A site where greasy side chains lie among positive charges poses a double problem: a binder must cover the nonpolar surface without stranding the charged groups beside it. The target here, a heavy metal-associated domain-containing protein from Eubacteriales, offers such a site, with helices and loops that mix methionine, leucine and aromatic residues with several lysines. The binder is a nanobody. All structures and binding effects described here come from computation, not from measurement.

Target sequence: MGFKSKMVDKLIKFKVYKYVPGKVIIEMKCLKMISSKHRNYEIFLQRAIMKLKGVTKIEFDLYKGYATINYDENKQNKENIIKWIGSVKSIGIDNLDLIRSYGDKNLDYVVEVIEKKLDKESKKYMLK

Starting nanobody: QVQLVESGGGSVQAGGSLRLSCAASGRISGILIFAWFRQAPGKERENVAVIAWEVDETYYAESVKGRFTISRDNAKNTVYLQMNSLKPEDTAVYYCAAEGFNLDDDLGPSNFDYWGQGTQVTVSS

Folding the sequences together gives this model.
């Protein structure tokens, strides 16, 4: 495992900063590392989190390292949102080699592969 | 904008030690890694050491392992390079560099966005 992979594994830890019904704020230090040159990563992360049914909005504060997630309490709960973020993290880590190999060469391919995995995984967190 | 200013260079006899400092200012919250590079006359700029800004991860070129230590003081926005057991072949201009989030595992100079002016290190026989 190379330097950047080891660093990423440590950086993407997250915790709940604040919670009210219908809104959860997650602290993710890795958000502070996204530069303006890498705006595509912010967009991809937003799309990934939004794949969970019931999530209605996501906003990042890149300076403070917060993600604010709004959701419909009839369709989703906080516990599943936290588990979902963990799953998004795990899928990203498991596919770092794909991202490195093809991210600059064929970003559409990388996004398609990862989003298919995210779509499949998100179904585990549907309310019954 | 990130600005990097190196200091601590100079002349030393072989076997001696120097400590370089790199003071960072500006929008540092977007920086993922800092690195020291060096360039000897007639040679390409080469990576010497890398440190992650927010977690405990480092990298060293084989030529300096065990002799050089990269470290950081986040409160002072400063990165250091402690150079021990210096050799004449360590003679070079040393540069501080910084990079935001980039998944390319190549640690070459083309992947770093911000550079300092450089500080000369000269090691005499």
């Amino acid at each position: 495992m190379g330097f950047k992979s080891k660093m990423v594994d440590k950086l993407i830890k997250f915790k709940v900063y604040k919670y009210v019904p219908g809104k959860v704020i997650i602290e993710m230090k890795c958000l502070k590392m996204i530069s303006s040159k890498h705006r595509n990563y912010e967009i991809f992360l937003q799309r990934a989190i939004m794949k969970l049914k019931g999530v209605t909005k996501i906003e990042f504060d890149l300076y403070k390292g917060y993600a604010t997630i709004n959701y419909d309490e009839n369709k989703q709960n906080k516990e599943n949102i936290i588990k979902w973020i963990g799953s998004v993290k795990s899928i990203g880590i498991d596919n770092l080699d794909l991202i490195r190999s093809y991210g600059d060469k064929n970003l559409d391919y990388v996004v398609e592969v990862i989003e298919k995995k995210l779509d499949k995984e998100s179904k585990k967190y549907m309310l019954k | 904008q990130v600005q990097l200013v190196e200091s601590g260079g100079g002349s030393v006899q072989a076997g001696g030690s120097l400590r370089l400092s790199c003071a960072a200012s500006g929008r540092i919250s977007g920086i993922l890694i800092f690195a020291w590079f060096r360039q000897a006359p007639g040679k390409e700029r080469e990576n010497v050491a890398v440190i992650a800004w927010e977690v405990d991860e480092t990298y060293y070129a084989e030529s300096v392992k065990g002799r050089f230590t990269i470290s950081r003081d986040n409160a002072k926005n400063t990165v250091y390079l402690q150079m021990n057991s210096l050799k004449p072949e360590d003679t070079a201009v040393y540069y501080c560099a910084a990079e935001g989030f980039n998944l390319d595992d190549d640690l070459g100079p083309s992947n770093f966005d911000y550079w300092g002016q450089g500080t000369q290190v000269t090691v005499s026989s």

Numbering runs sequentially along each chain and follows no antibody scheme. At the start, the nanobody's CDR1 and CDR2 loops cover target Phe3, Met7, Leu11 and Met33, while CDR3 reaches target Lys4, Lys37, His38, Tyr41 and Arg100. Each variant is compared with the incumbent, the best design up to that point.

## Variant 1: Ala52

Introducing the mutation alanine 52 to leucine into the binder decreases its predicted affinity. The alanine, in CDR2, rests against target Met7, whereas the leucine variant has no reliable pose. Leucine suits methionine chemically, so the likely difficulty is lack of room. Alanine stays.

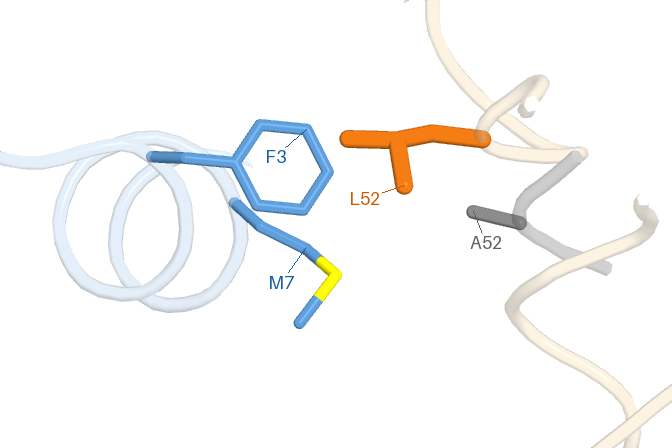
Alanine 52 to leucine beside target Phe3 and Met7, with the old side chain gray, the new one orange and target residues blue. The close-ups each come from a single predicted structure, whose polar contacts are dashed; some don't hold up in repeat predictions, and the text doesn't count them.

## Variant 2: Ile33

A change is made in CDR1, isoleucine 33 to alanine, and predicted binding is about the same. Isoleucine lies against target Phe3 and Met7; alanine keeps only Phe3. Elsewhere, binder Leu103 gains a backbone hydrogen bond to target Arg100. The lost contact may be dispensable or compensated, and the incumbent stands.

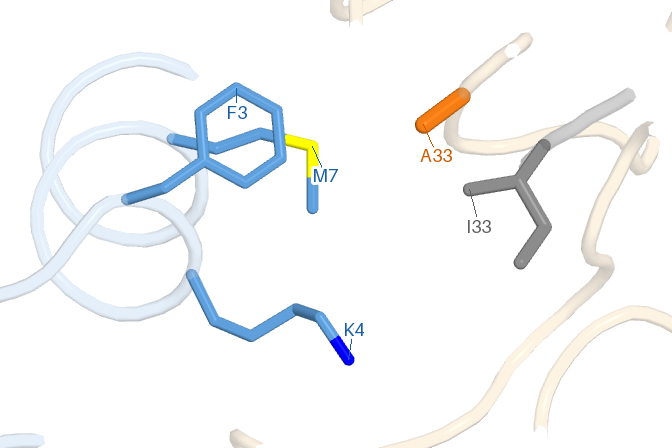
Isoleucine 33 to alanine, with target Phe3, Lys4 and Met7.

## Variant 3: Asp104

The reading on aspartate 104 to glutamate is probably no real difference in predicted affinity. Both versions of this CDR3 residue hydrogen-bond to target Lys4 through the backbone, which a longer side chain need not disturb. Aspartate is retained.

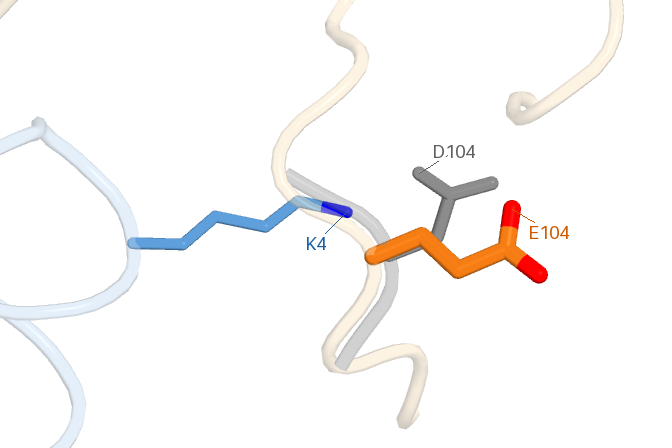
Aspartate 104 to glutamate near target Lys4, with the old binder laid onto the new pose.

## Variant 4: Glu57

Mutating glutamate 57 to aspartate lowers modelled affinity. In CDR2, the glutamate lies along target Phe3, Lys6 and Met7 and forms a salt bridge with Lys10. The aspartate variant cannot be placed with confidence and is dropped. Its charge is the same, which suggests that the extra methylene matters for reach and packing.

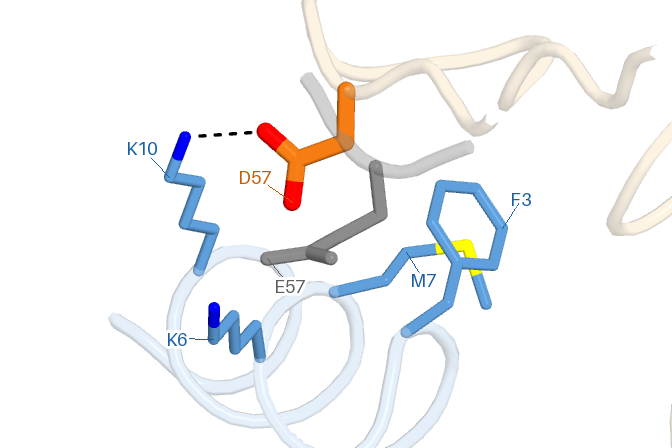
Glutamate 57 to aspartate, with target Phe3, Lys6, Met7 and Lys10.

## Variant 5: Phe101

In CDR3, phenylalanine 101 is changed to isoleucine, and the computed outcome is an improvement. Phenylalanine contacts target Tyr41 and makes a backbone hydrogen bond to His38. Isoleucine keeps both, adds packing against target Cys30 and Met33, and pairs backbone to backbone with Met33. The compact, branched side chain appears to let the loop settle closer.

The effects spread. Binder Arg27 and Asp105 gain hydrogen bonds to the target backbone at Lys32 and Gly2 respectively, and binder Asn102 meets target His38, while CDR2 gives up some contacts. This variant becomes the incumbent.

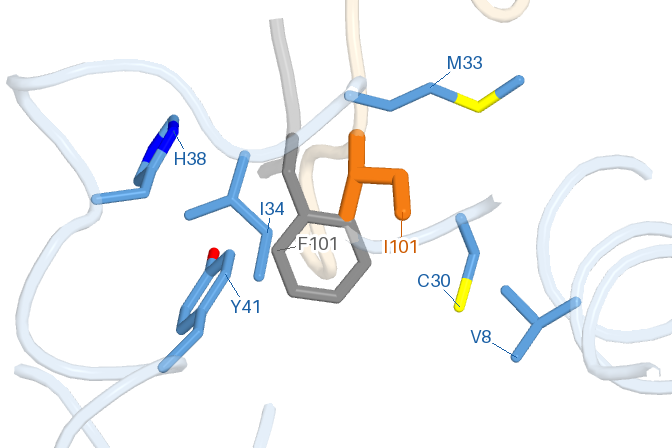
Phenylalanine 101 to isoleucine, with target Cys30, Met33, His38 and Tyr41.

## Variant 6: Asn111

For asparagine 111 to aspartate, the prediction is a probable loss in affinity. The CDR3 asparagine only grazes target Lys4, and the variant yields no dependable pose. An acid near a lysine looks attractive, and the contacts do not explain the decline. Asparagine stays.

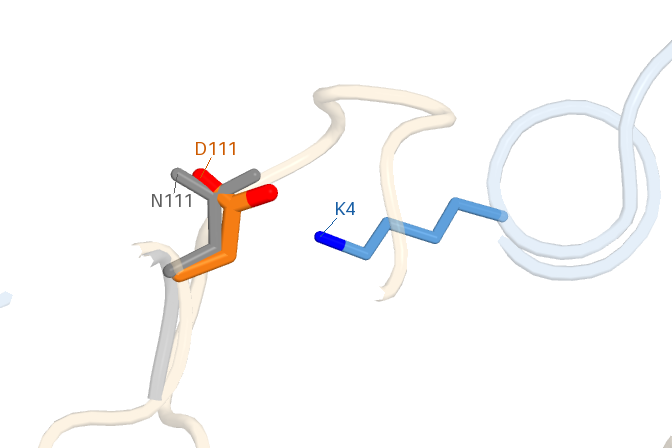
Asparagine 111 to aspartate near target Lys4, with the variant laid onto the earlier design's pose.

## Variant 7: Asp105

Introducing the mutation aspartate 105 to leucine sharply decreases predicted affinity. This CDR3 aspartate hydrogen-bonds to the target backbone at Gly2, Lys4 and Ser5 and lies against Gly2 and Arg100. A carboxylate suits the exposed amides near the start of a helix, and leucine's side chain cannot accept hydrogen bonds. That plausibly explains why the variant has no convincing pose. It is discarded.

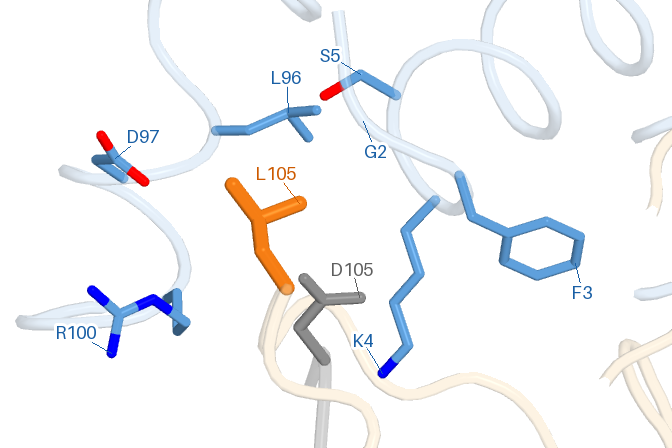
Aspartate 105 to leucine, with target Gly2, Lys4, Ser5 and Arg100.

## Variant 8: Gly100

Another change is made in CDR3, glycine 100 to tyrosine, and modelled binding declines. Glycine brushes target Met33, while tyrosine just reaches His38. Binder Asp56, Glu57 and Asn102 recover contacts, but binder Arg27 loses its bond to target Lys32, binder Leu32 leaves target Leu11, and binder Ile101 leaves target Cys30. The ring seems to shift the fit while contributing little itself. Glycine is kept.

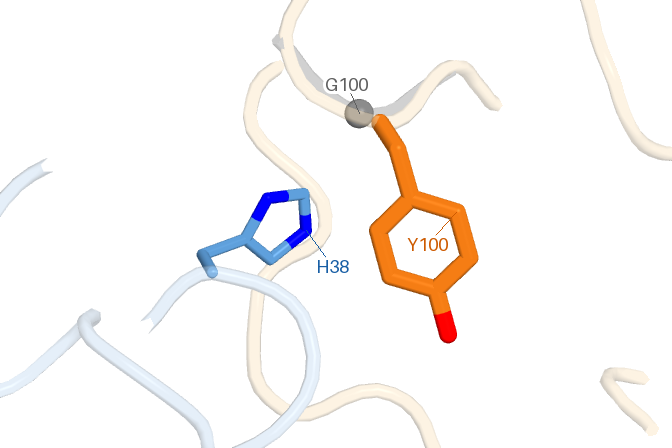
Glycine 100 to tyrosine near target His38, with the old binder laid onto the new pose.

## Variant 9: Gly30

The reading on glycine 30 to serine is a probable gain in predicted affinity. Both residues sit in CDR1 at the fringe of target Lys32 and Met33, so contacts do not account for the gain. Serine may steady the loop, since its backbone is less flexible. The new incumbent carries Ser30 and Ile101.

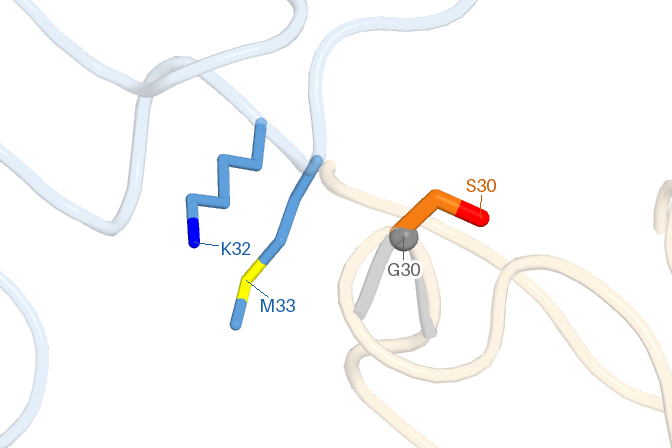
Glycine 30 to serine, with target Lys32 and Met33.

## Variant 10: Gly100

Introduced into this incumbent, the mutation glycine 100 to tyrosine greatly decreases computed affinity. Where glycine skims target Met33, tyrosine now packs against His38 and hydrogen-bonds to it. CDR2 also gains contacts, including a salt bridge from binder Glu54 to target Lys32. However, binder Arg27 loses its hold on target Lys32 and Tyr63. Both tyrosine variants disturb Arg27, suggesting that bulk here costs more at a distance than it earns locally. Glycine stays.

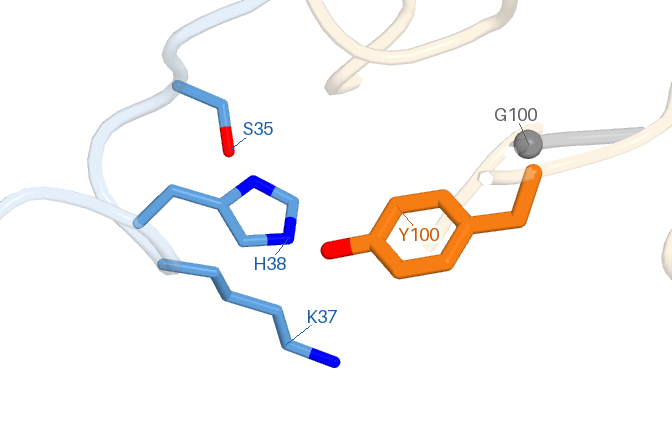
Glycine 100 to tyrosine, with target Ser35, Lys37 and His38 and the old binder laid onto the new pose.

## Variant 11: Ser110

Serine 110 is changed to tyrosine, and the predicted outcome is a steep decline. The CDR3 serine makes only glancing contact with target Lys37, and no trustworthy pose emerges for the variant, which is set aside. So slight a contact cannot explain the loss; the ring may upset the loop's own shape.

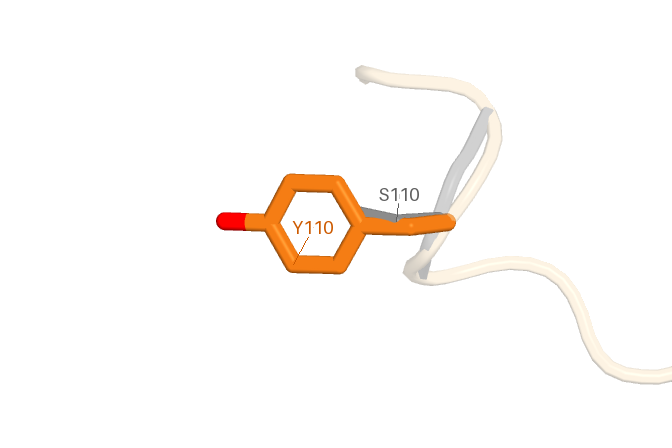
Serine 110 to tyrosine, with the variant laid onto the earlier design's pose and no target residue close enough to be drawn.

## Variant 12: Ile101

For isoleucine 101 to phenylalanine, the prediction is probably a large loss in affinity. The restored ring retains contact with target Met33 and Tyr41, as well as the backbone pairing with Met33, but misses Cys30. The pairing alone therefore seems insufficient, and the fit toward Cys30 appears important. Isoleucine remains.

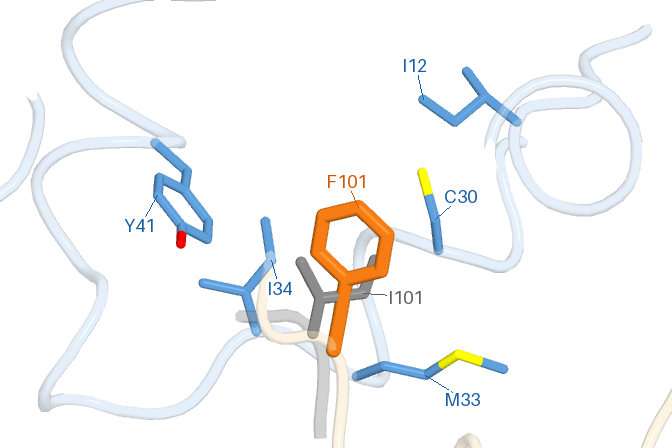
Isoleucine 101 to phenylalanine, with target Cys30, Met33 and Tyr41.

## Variant 13: Ile101

Mutating isoleucine 101 to methionine strongly decreases modelled affinity. Isoleucine nestles among target Cys30, Met33 and Tyr41, whereas the methionine variant's placement is uncertain. All the residues tried here are hydrophobic, so the preference likely concerns shape: isoleucine is short, branched and comparatively rigid. The incumbent is unchanged.

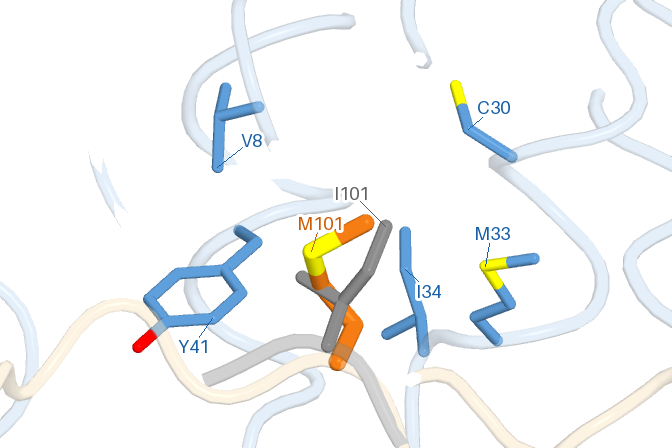
Isoleucine 101 to methionine, with target Val8, Cys30, Met33 and Tyr41.

## Variant 14: Leu32

A change is made in CDR1, leucine 32 to alanine, and predicted binding improves. Leucine touches target Met7, Leu11 and Met33, and alanine only Met7. Yet binder Ile101 now reaches target Leu11, while binder Glu57 and Leu103 gain packing on target Lys10 and Leu96 respectively. Trimming one side chain apparently lets others seat better. Ala32 joins Ser30 and Ile101 in the incumbent.

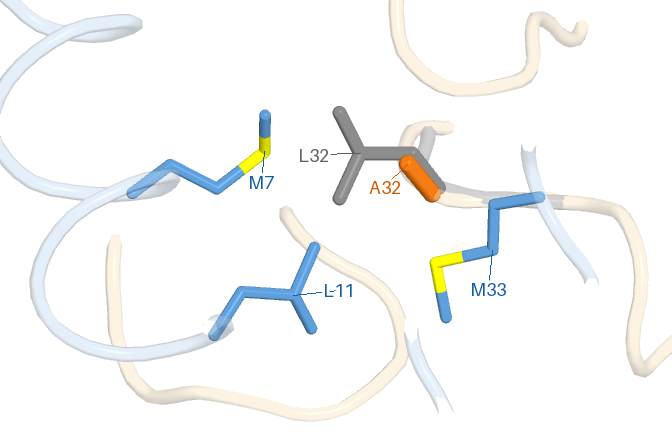
Leucine 32 to alanine, with target Met7, Leu11 and Met33.

## Variant 15: Glu99

The reading on glutamate 99 to isoleucine is a probable loss in predicted affinity. The CDR3 glutamate forms a salt bridge with target Lys4, while isoleucine finds no lasting partner on the target. Binder Asp104 also loses its bond to that lysine, and binder Asp105 leaves target Arg100. The ion pair seems to anchor this stretch of loop. Glutamate is kept.

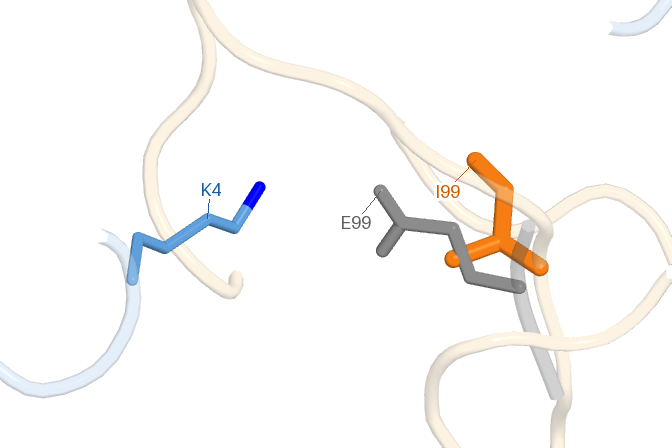
Glutamate 99 to isoleucine, with target Lys4.

## Variant 16: Asp104

Introducing the mutation aspartate 104 to serine leaves computed affinity essentially unchanged. The backbone hydrogen bond to target Lys4 persists, as it does with glutamate, so neither length nor charge appears critical here. The incumbent keeps its aspartate.

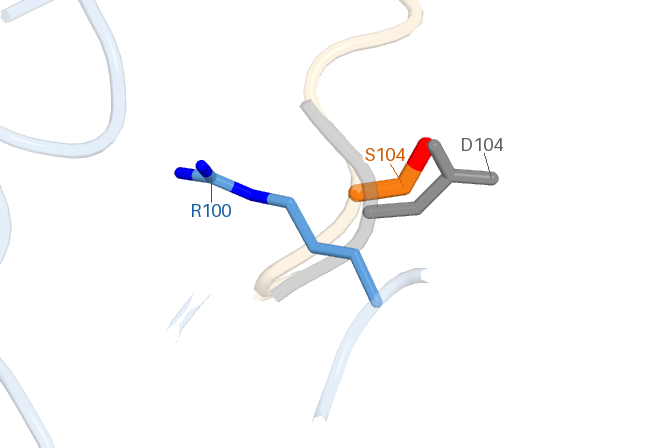
Aspartate 104 to serine, with target Arg100.

## Variant 17: Glu54

In CDR2, glutamate 54 is changed to aspartate, and predicted binding shows no real change. Glutamate rests on target Leu11, while aspartate only brushes Leu11 and Met33. Unlike binder Glu57, this glutamate makes no salt bridge in the incumbent, which may be why shortening is tolerated. The mutation is not adopted.

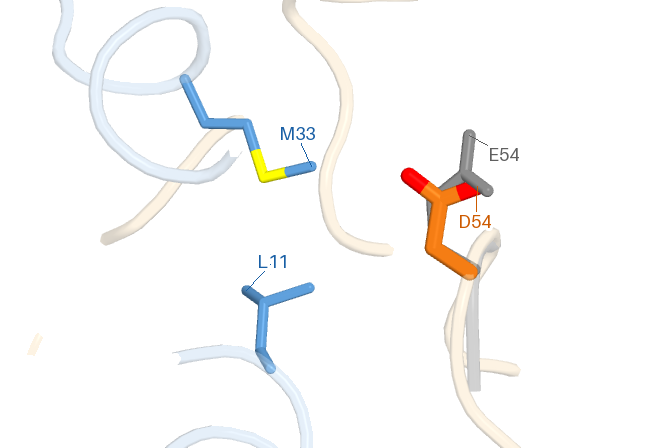
Glutamate 54 to aspartate, with target Leu11 and Met33.

## What the target wants

The best design overall is variant 14, which combines glycine 30 to serine, leucine 32 to alanine and phenylalanine 101 to isoleucine. It is predicted to bind far better than the starting nanobody, and its interface is modelled with confidence.

Final nanobody: QVQLVESGGGSVQAGGSLRLSCAASGRISSIAIFAWFRQAPGKERENVAVIAWEVDETYYAESVKGRFTISRDNAKNTVYLQMNSLKPEDTAVYYCAAEGINLDDDLGPSNFDYWGQGTQVTVSS

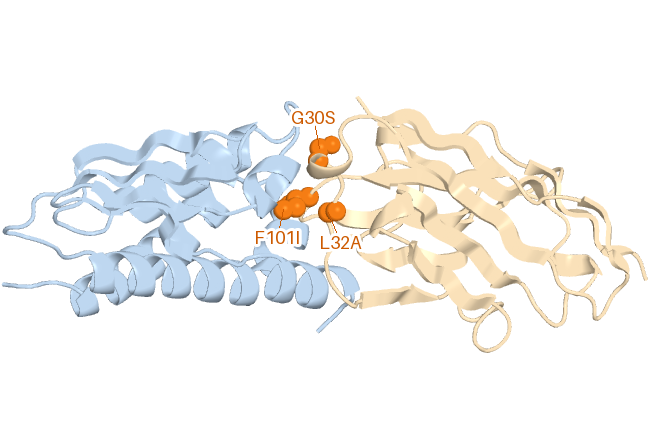
The final complex, with the target pale blue, the binder pale orange and the side chains that differ from the start as orange spheres.

The predictions favor close fit over bulk on the nonpolar surface. Binder position 101 does best with isoleucine, set among target Leu11, Cys30, Met33 and Tyr41. Beside target Met7, alanine is preferred to leucine at binder positions 32 and 52. Serine is favored over glycine at position 30, for reasons that remain unclear.

Around that surface, the predictions favor precisely placed acids: binder Glu57 for target Lys10, binder Glu99 for target Lys4, and binder Asp105, which lies against target Arg100 in the final model. Binder positions 33, 54 and 104 tolerate the substitutions tried.

The models argue against shortening binder Glu57, making position 99 or 105 hydrophobic, putting phenylalanine or methionine at 101, and placing tyrosine at 100 or 110. Nor do they reward negative charge for its own sake, as aspartate at binder position 111 shows.